User: The target is a ribosomal protein L7Ae/L30e/S12e/Gadd45 domain-containing protein from Eubacteriales.

Target sequence: MKNPKIDAYIGFAARSRNCLGGFTGVEGAIKSKKAKLVIGDVLLKENTREKLQRMCQMHGVPIIYLEEPGSAAGKHNNLCLAILDHGLAQAIRKAYEAQGVKHDGKDR

Starting nanobody, numbered sequentially: QVQLQESGGGLVQAGGSLRLSCAASGGTFSNYSMGWFRQAPGKEREFVAASGWSGRSTYYADSVRGRFTISRDNAKNTVYLEMNSLKPEDTAVYYCAASPYLSKDYSNEEKYSFWGQGTQVTVSS

Computed backbone of the complex, before any changes:
């Protein structure tokens, strides 16, 4: 896992019932405006990744990609998550932006 | 859906400065990373600069680093490109683009879903 601070926020969201996992749950949360941040696994297959990105774009929901975010949420088989709490979503986004997105080849 | 409109283009002498603006409407602007791209006649559209959701993170093409500054004002739903030390090779149509996605692929135009109509910048020698 790349960022312990982000992983801790994800874990807290899961424990406080502010995290949904799985594509169907995430899709529902996006469409109902409950999703405040979507987190995809870097291993998402291209078709699923494109569908997820399109939904986020259409509904104005920010999205990031992490290694094994499901593990941080205690949802090891889930390749995508929705964070439902605005404050936790903002904390994750702040931490994500602070680390910067560096071009190092790992996300290719 | 977010709509984007660039402004501030025009004719400027080499060495001069220009500030482009891109106003966003619709959607929640602070949920989008923003990019500037440009296309010169006969050339492929190329990346210029990008800003994360808050403006705390910024990224630049090597050809403009040190001369151009991207910034954003989320209260005004606007992203800016301040262009200094302009050169004739900066002549292009400049496009504003938006994505809810912040990734290492910030320079890949395919990662941006919403685009403005463009504003012309012409740098005379």

Model: All structures and outcomes here are computed predictions, so real binding may differ.

User: What happens with S to M at binder position 30 and S to Y at 103?

Model: The pair is predicted to be very harmful. In the parent, S30 in CDR1 hydrogen-bonds through its backbone to target R93, and S103 in CDR3 grazes target V101. The variant cannot be placed reliably, and neither change can be blamed alone.

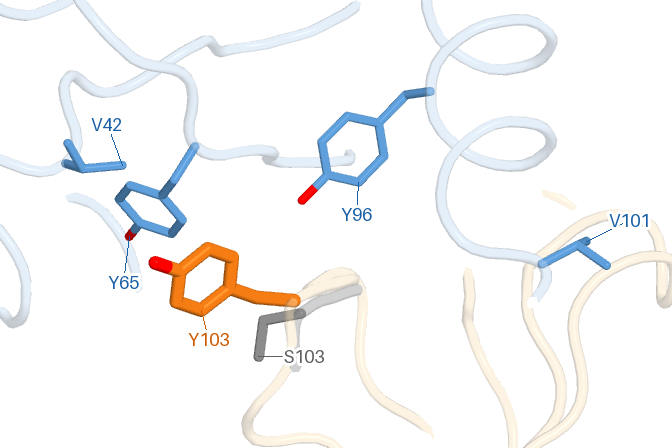
S to Y at 103, with the old side chain gray, the new one orange, and target Y65, Y96 and V101 blue. Only one of the repeated predictions is pictured each time, with dashes for its possible hydrogen bonds; the description keeps to bonds found in a majority of the models.

User: And K to R at 104, in CDR3?

Model: That is predicted to be harmful. The lysine rests against target V101 and H103, the arginine against V101 and K102. Binder R56 also approaches target K94, so the cost may come from repulsion there.

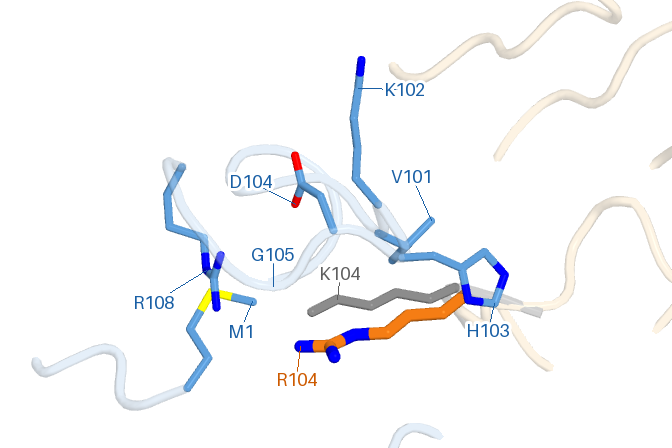
K to R at 104, near target V101, K102 and H103.

User: What about L to I at 102?

Model: The prediction is harmful. Binder L102 contacts target V101 and makes a backbone hydrogen bond to target Y96. Isoleucine branches nearer the backbone and may fit poorly, but there is no dependable pose to check.

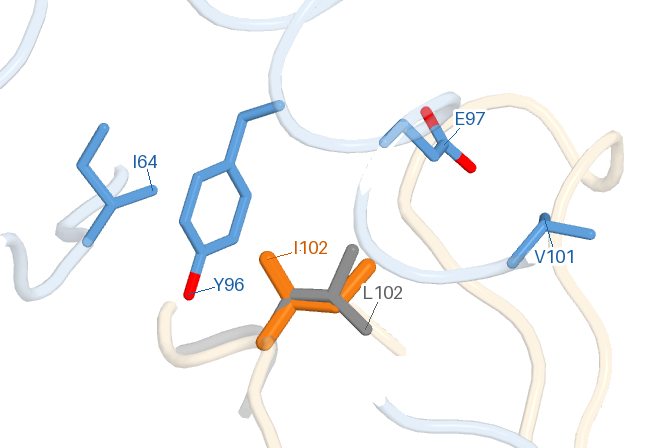
L to I at 102, with target I64, Y96, E97 and V101.

User: R to G at 56, with S to T at 99?

Model: Together they are predicted to be helpful, and this variant becomes the parent. In CDR2, R56 brushes target K94 and E97, while glycine brushes only E97. T99 adds a faint contact with target Q57, and binder W53 loses its backbone bond to target E97. Removing positive charge beside a lysine plausibly helps, though neither change is isolated.

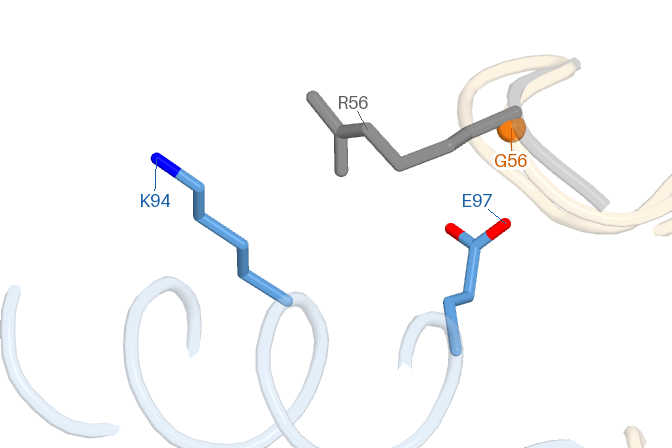
R to G at 56, beside target K94 and E97.

User: How does K to R at 104 fare on this parent?

Model: Here it is predicted to be harmless, with no gain, so lysine stays. Both residues skim target V101, and arginine also reaches target K102. The earlier penalty may have depended on binder R56.

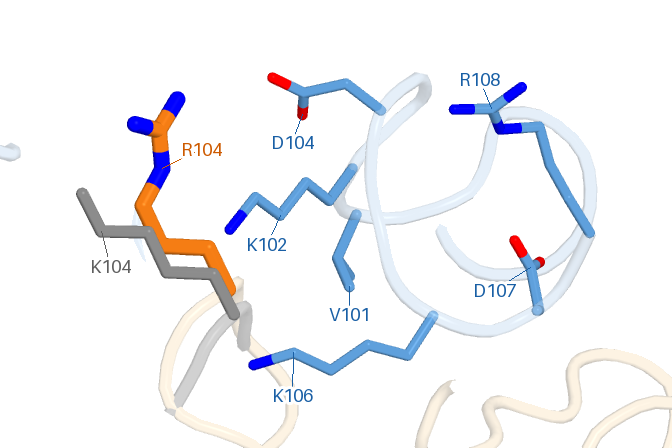
K to R at 104, with target V101, K102 and D104.

User: Y to D at 59, plus F to Y at 114?

Model: This variant is predicted to be very harmful. Binder Y59 lies against target V101, whereas aspartate finds no lasting partner. Binder Y114 turns a light touch on target Q57 into a hydrogen bond to its backbone, but binder W53 and S57 lose contacts around target Y96 and E97. Stripping aromatic cover from a valine is a possible cause.

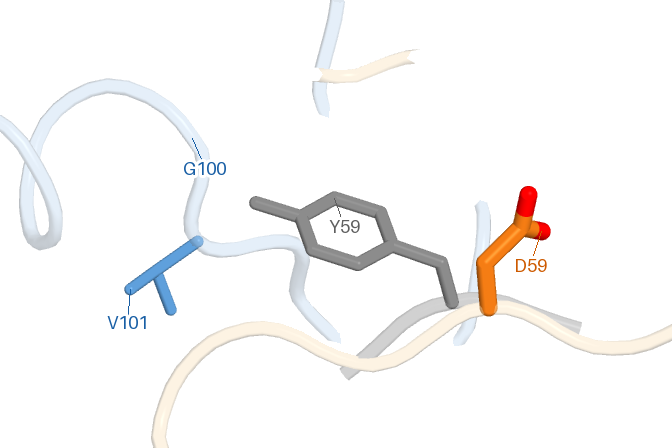
Y to D at 59, near target G100 and V101.

User: What does S to T at 103 do?

Model: It is predicted to be harmful. Serine lightly touches target Y96 and V101, threonine holds neither, and binder W53 stops packing against target E97. The loop may lack room for another methyl group.

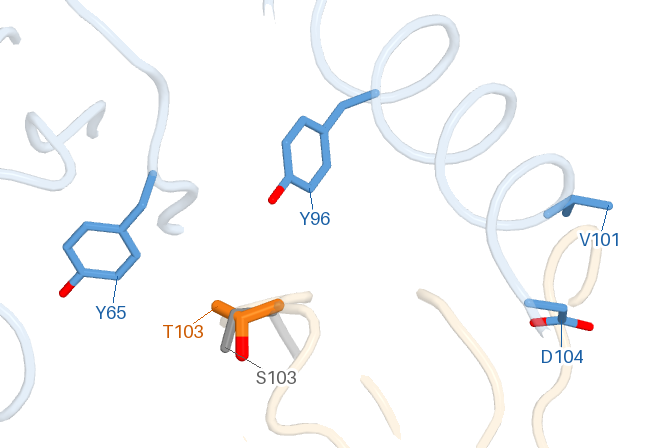
S to T at 103, with target Y65, Y96 and V101.

User: And S to G at 30?

Model: The prediction is harmless, about level with the parent, which stays. The hydrogen bond to target R93 uses the binder's backbone, so glycine makes it too.

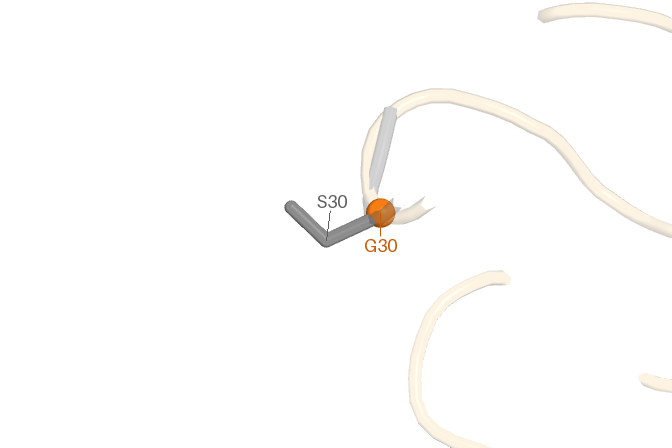
S to G at 30, with no target residue near enough to draw.

User: K to R at 104, combined with E to K at 110?

Model: These are predicted to be harmless, and neither is kept. Arginine extends lysine's faint contact with target V101 to K102 and H103. Binder position 110 has no stable target contact with either charge, which may explain its tolerance.

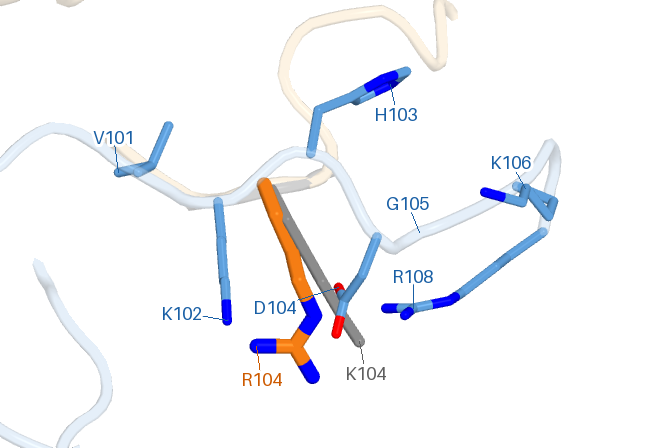
K to R at 104, alongside target V101, K102 and H103.

User: How about Y to W at 106, in CDR3?

Model: That change is predicted to be harmful. Tyrosine sits against target V101, while tryptophan lies on target D104, probably a poorer partner for a large nonpolar ring. Binder R65 gains contact with target K106, but binder W53 loses its packing against target Y96.

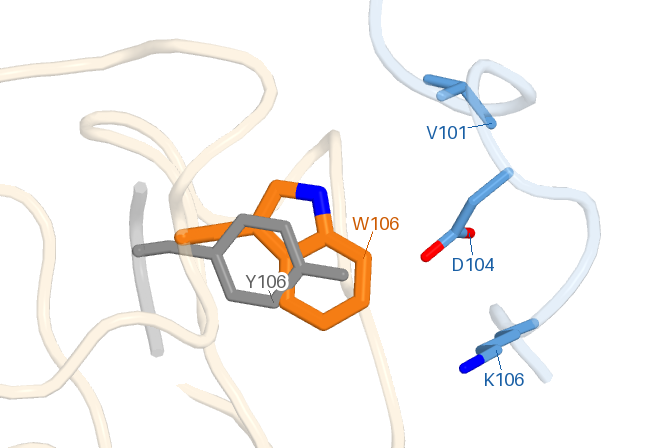
Y to W at 106, with target V101, D104 and K106.

User: S to T at 30, with T to I at 99?

Model: The combination is predicted to be very harmful. Position 30 keeps its backbone bond to target R93, and 99 still grazes target Q57, so local contacts do not explain it. Elsewhere, binder W53 and L102 lose packing against target Y96, and binder S57 loses a hydrogen bond to target E97, suggesting shifted loops.

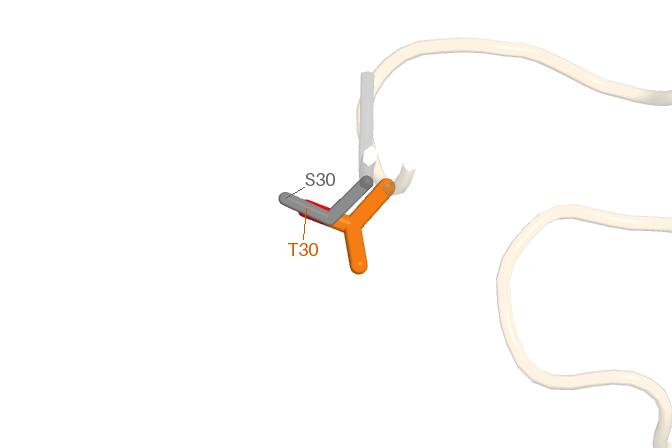
S to T at 30, with no target residue within drawing range.

User: What about S to Y at 103 alone?

Model: By itself it is predicted to be very harmful. Tyrosine keeps serine's slight contact with target V101 but not Y96, and binder W53 stops packing against target Y96 and E97. Bulk here seems to disturb the neighboring interface.

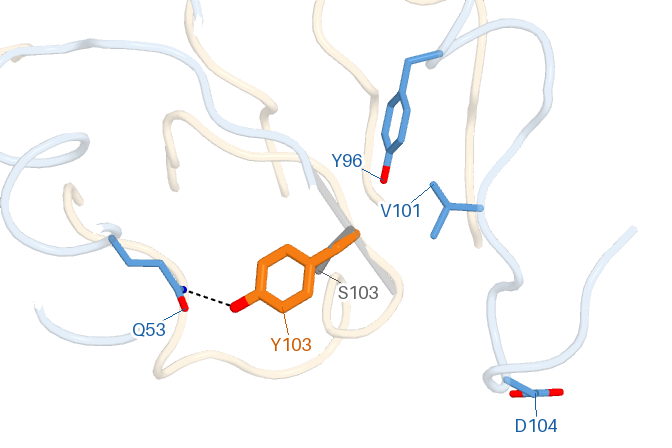
S to Y at 103, with target Q53, Y96 and V101.

User: And Y to E at 101, in CDR3?

Model: This is predicted to be very helpful, making it the new parent. Tyrosine leans on target Q53 and I63. Glutamate hydrogen-bonds to target Q53 while packing against I63 and Y65, and binder K111 also bonds to that glutamine. The carboxylate probably suits the amide better than a ring does.

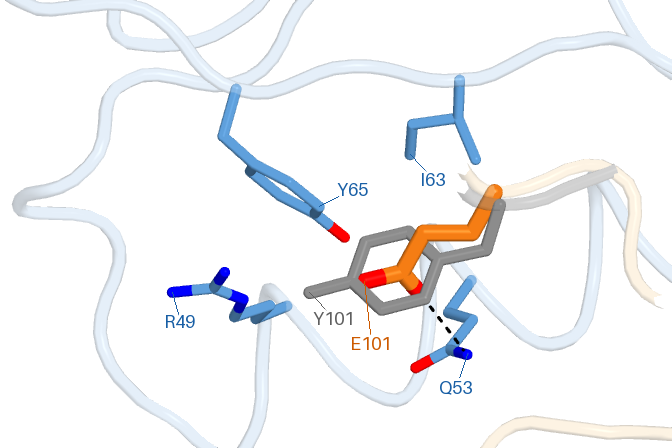
Y to E at 101, among target R49, Q53, I63 and Y65.

User: Then E to V at 101?

Model: Valine is predicted to be harmful. It touches target Q53 and I63, but the hydrogen bonds to Q53 from binder 101 and K111 disappear, as does packing against target Y65. Nonpolar contact alone appears to be a poorer match.

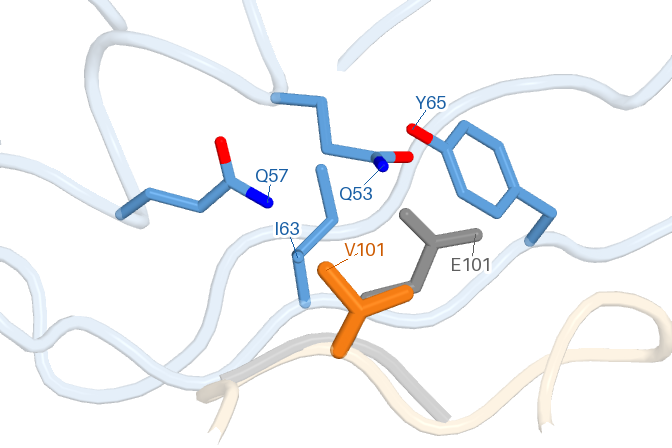
E to V at 101, among target Q53, Q57, I63 and Y65.

User: K to R at 104, with D to G at 105?

Model: The predicted effect is harmless, leaving the parent in place. Where lysine skims target V101, arginine meets target K102 and forms a salt bridge with target D104. Binder 105, previously without a steady partner, brushes target D107 and R108. Losses may offset this: binder L102 no longer packs against target V101, and binder K111 loses its bond to target Q53.

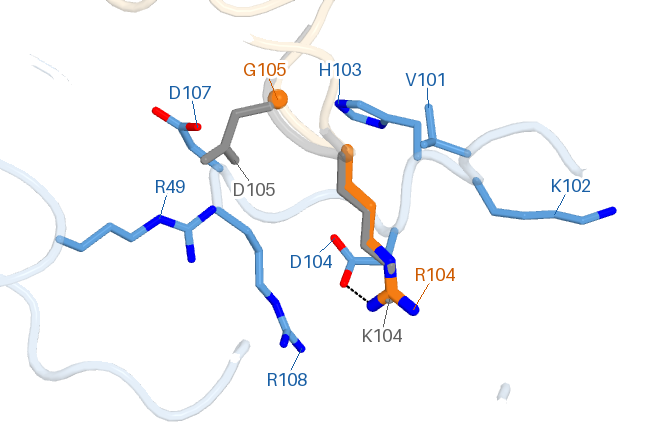
K to R at 104 and D to G at 105, near target K102, D104, D107 and R108.

User: G to Y at 55, with S to F at 103?

Model: Together they are predicted to be very harmful. In CDR2, glycine only grazes target E97, whereas tyrosine hydrogen-bonds to target Q90 and lies along R93, K94 and E97. However, binder S54 loses its bonds to target E97, and binder 103 loses its light contacts with target Y65, Y96 and V101. Either change could be responsible, though the result matches the other enlargements at 103.

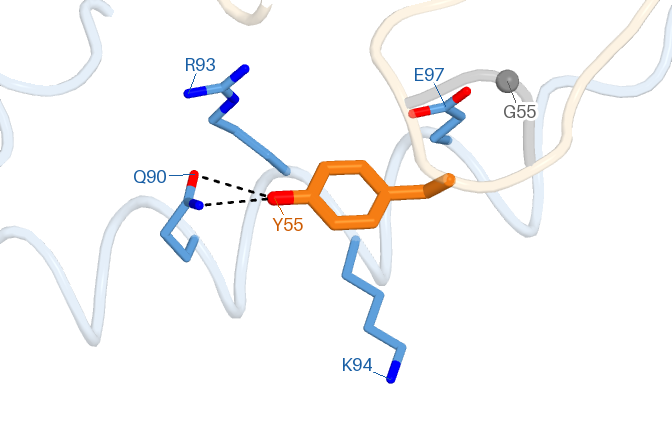
G to Y at 55, with the old binder overlaid on the new pose, beside target Q90, R93, K94 and E97.

User: Which design comes out best?

Model: The one carrying R to G at 56, S to T at 99 and Y to E at 101, predicted to be far better than the start: QVQLQESGGGLVQAGGSLRLSCAASGGTFSNYSMGWFRQAPGKEREFVAASGWSGGSTYYADSVRGRFTISRDNAKNTVYLEMNSLKPEDTAVYYCAATPELSKDYSNEEKYSFWGQGTQVTVSS

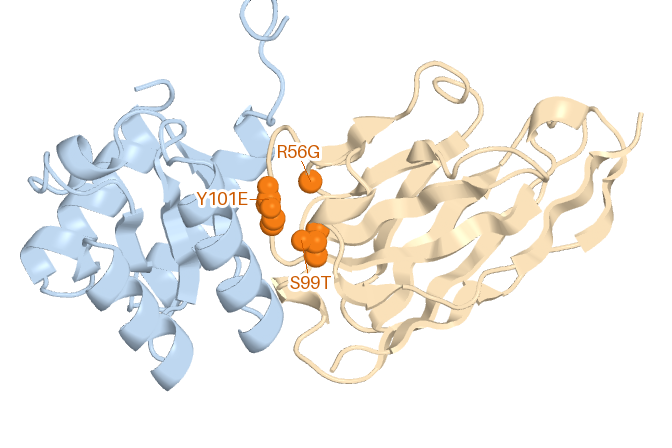
The final complex, with the target pale blue, the binder pale orange and changed side chains as orange spheres.

User: What does this target want from a binder?

Model: The predictions favor hydrophobic contacts flanked by hydrogen bonds. Binder W53 covers target P62, I64 and R93, while binder Y59, L102 and Y106 gather around target V101. Binder S54, G56 and S57, all small, hydrogen-bond to target E97, and binder N31 to target G60 and R93. The backbones of binder P100 and L102 pair with target I63, and glutamate at binder 101 gives target Q53 a polar partner.

They disfavor enlarging binder S103, isoleucine at 102 and tryptophan at 106. Less certainly, since these were only changed in pairs, they also disfavor aspartate at 59 and arginine at 56. Extra contacts from arginine at 104 bring no predicted gain.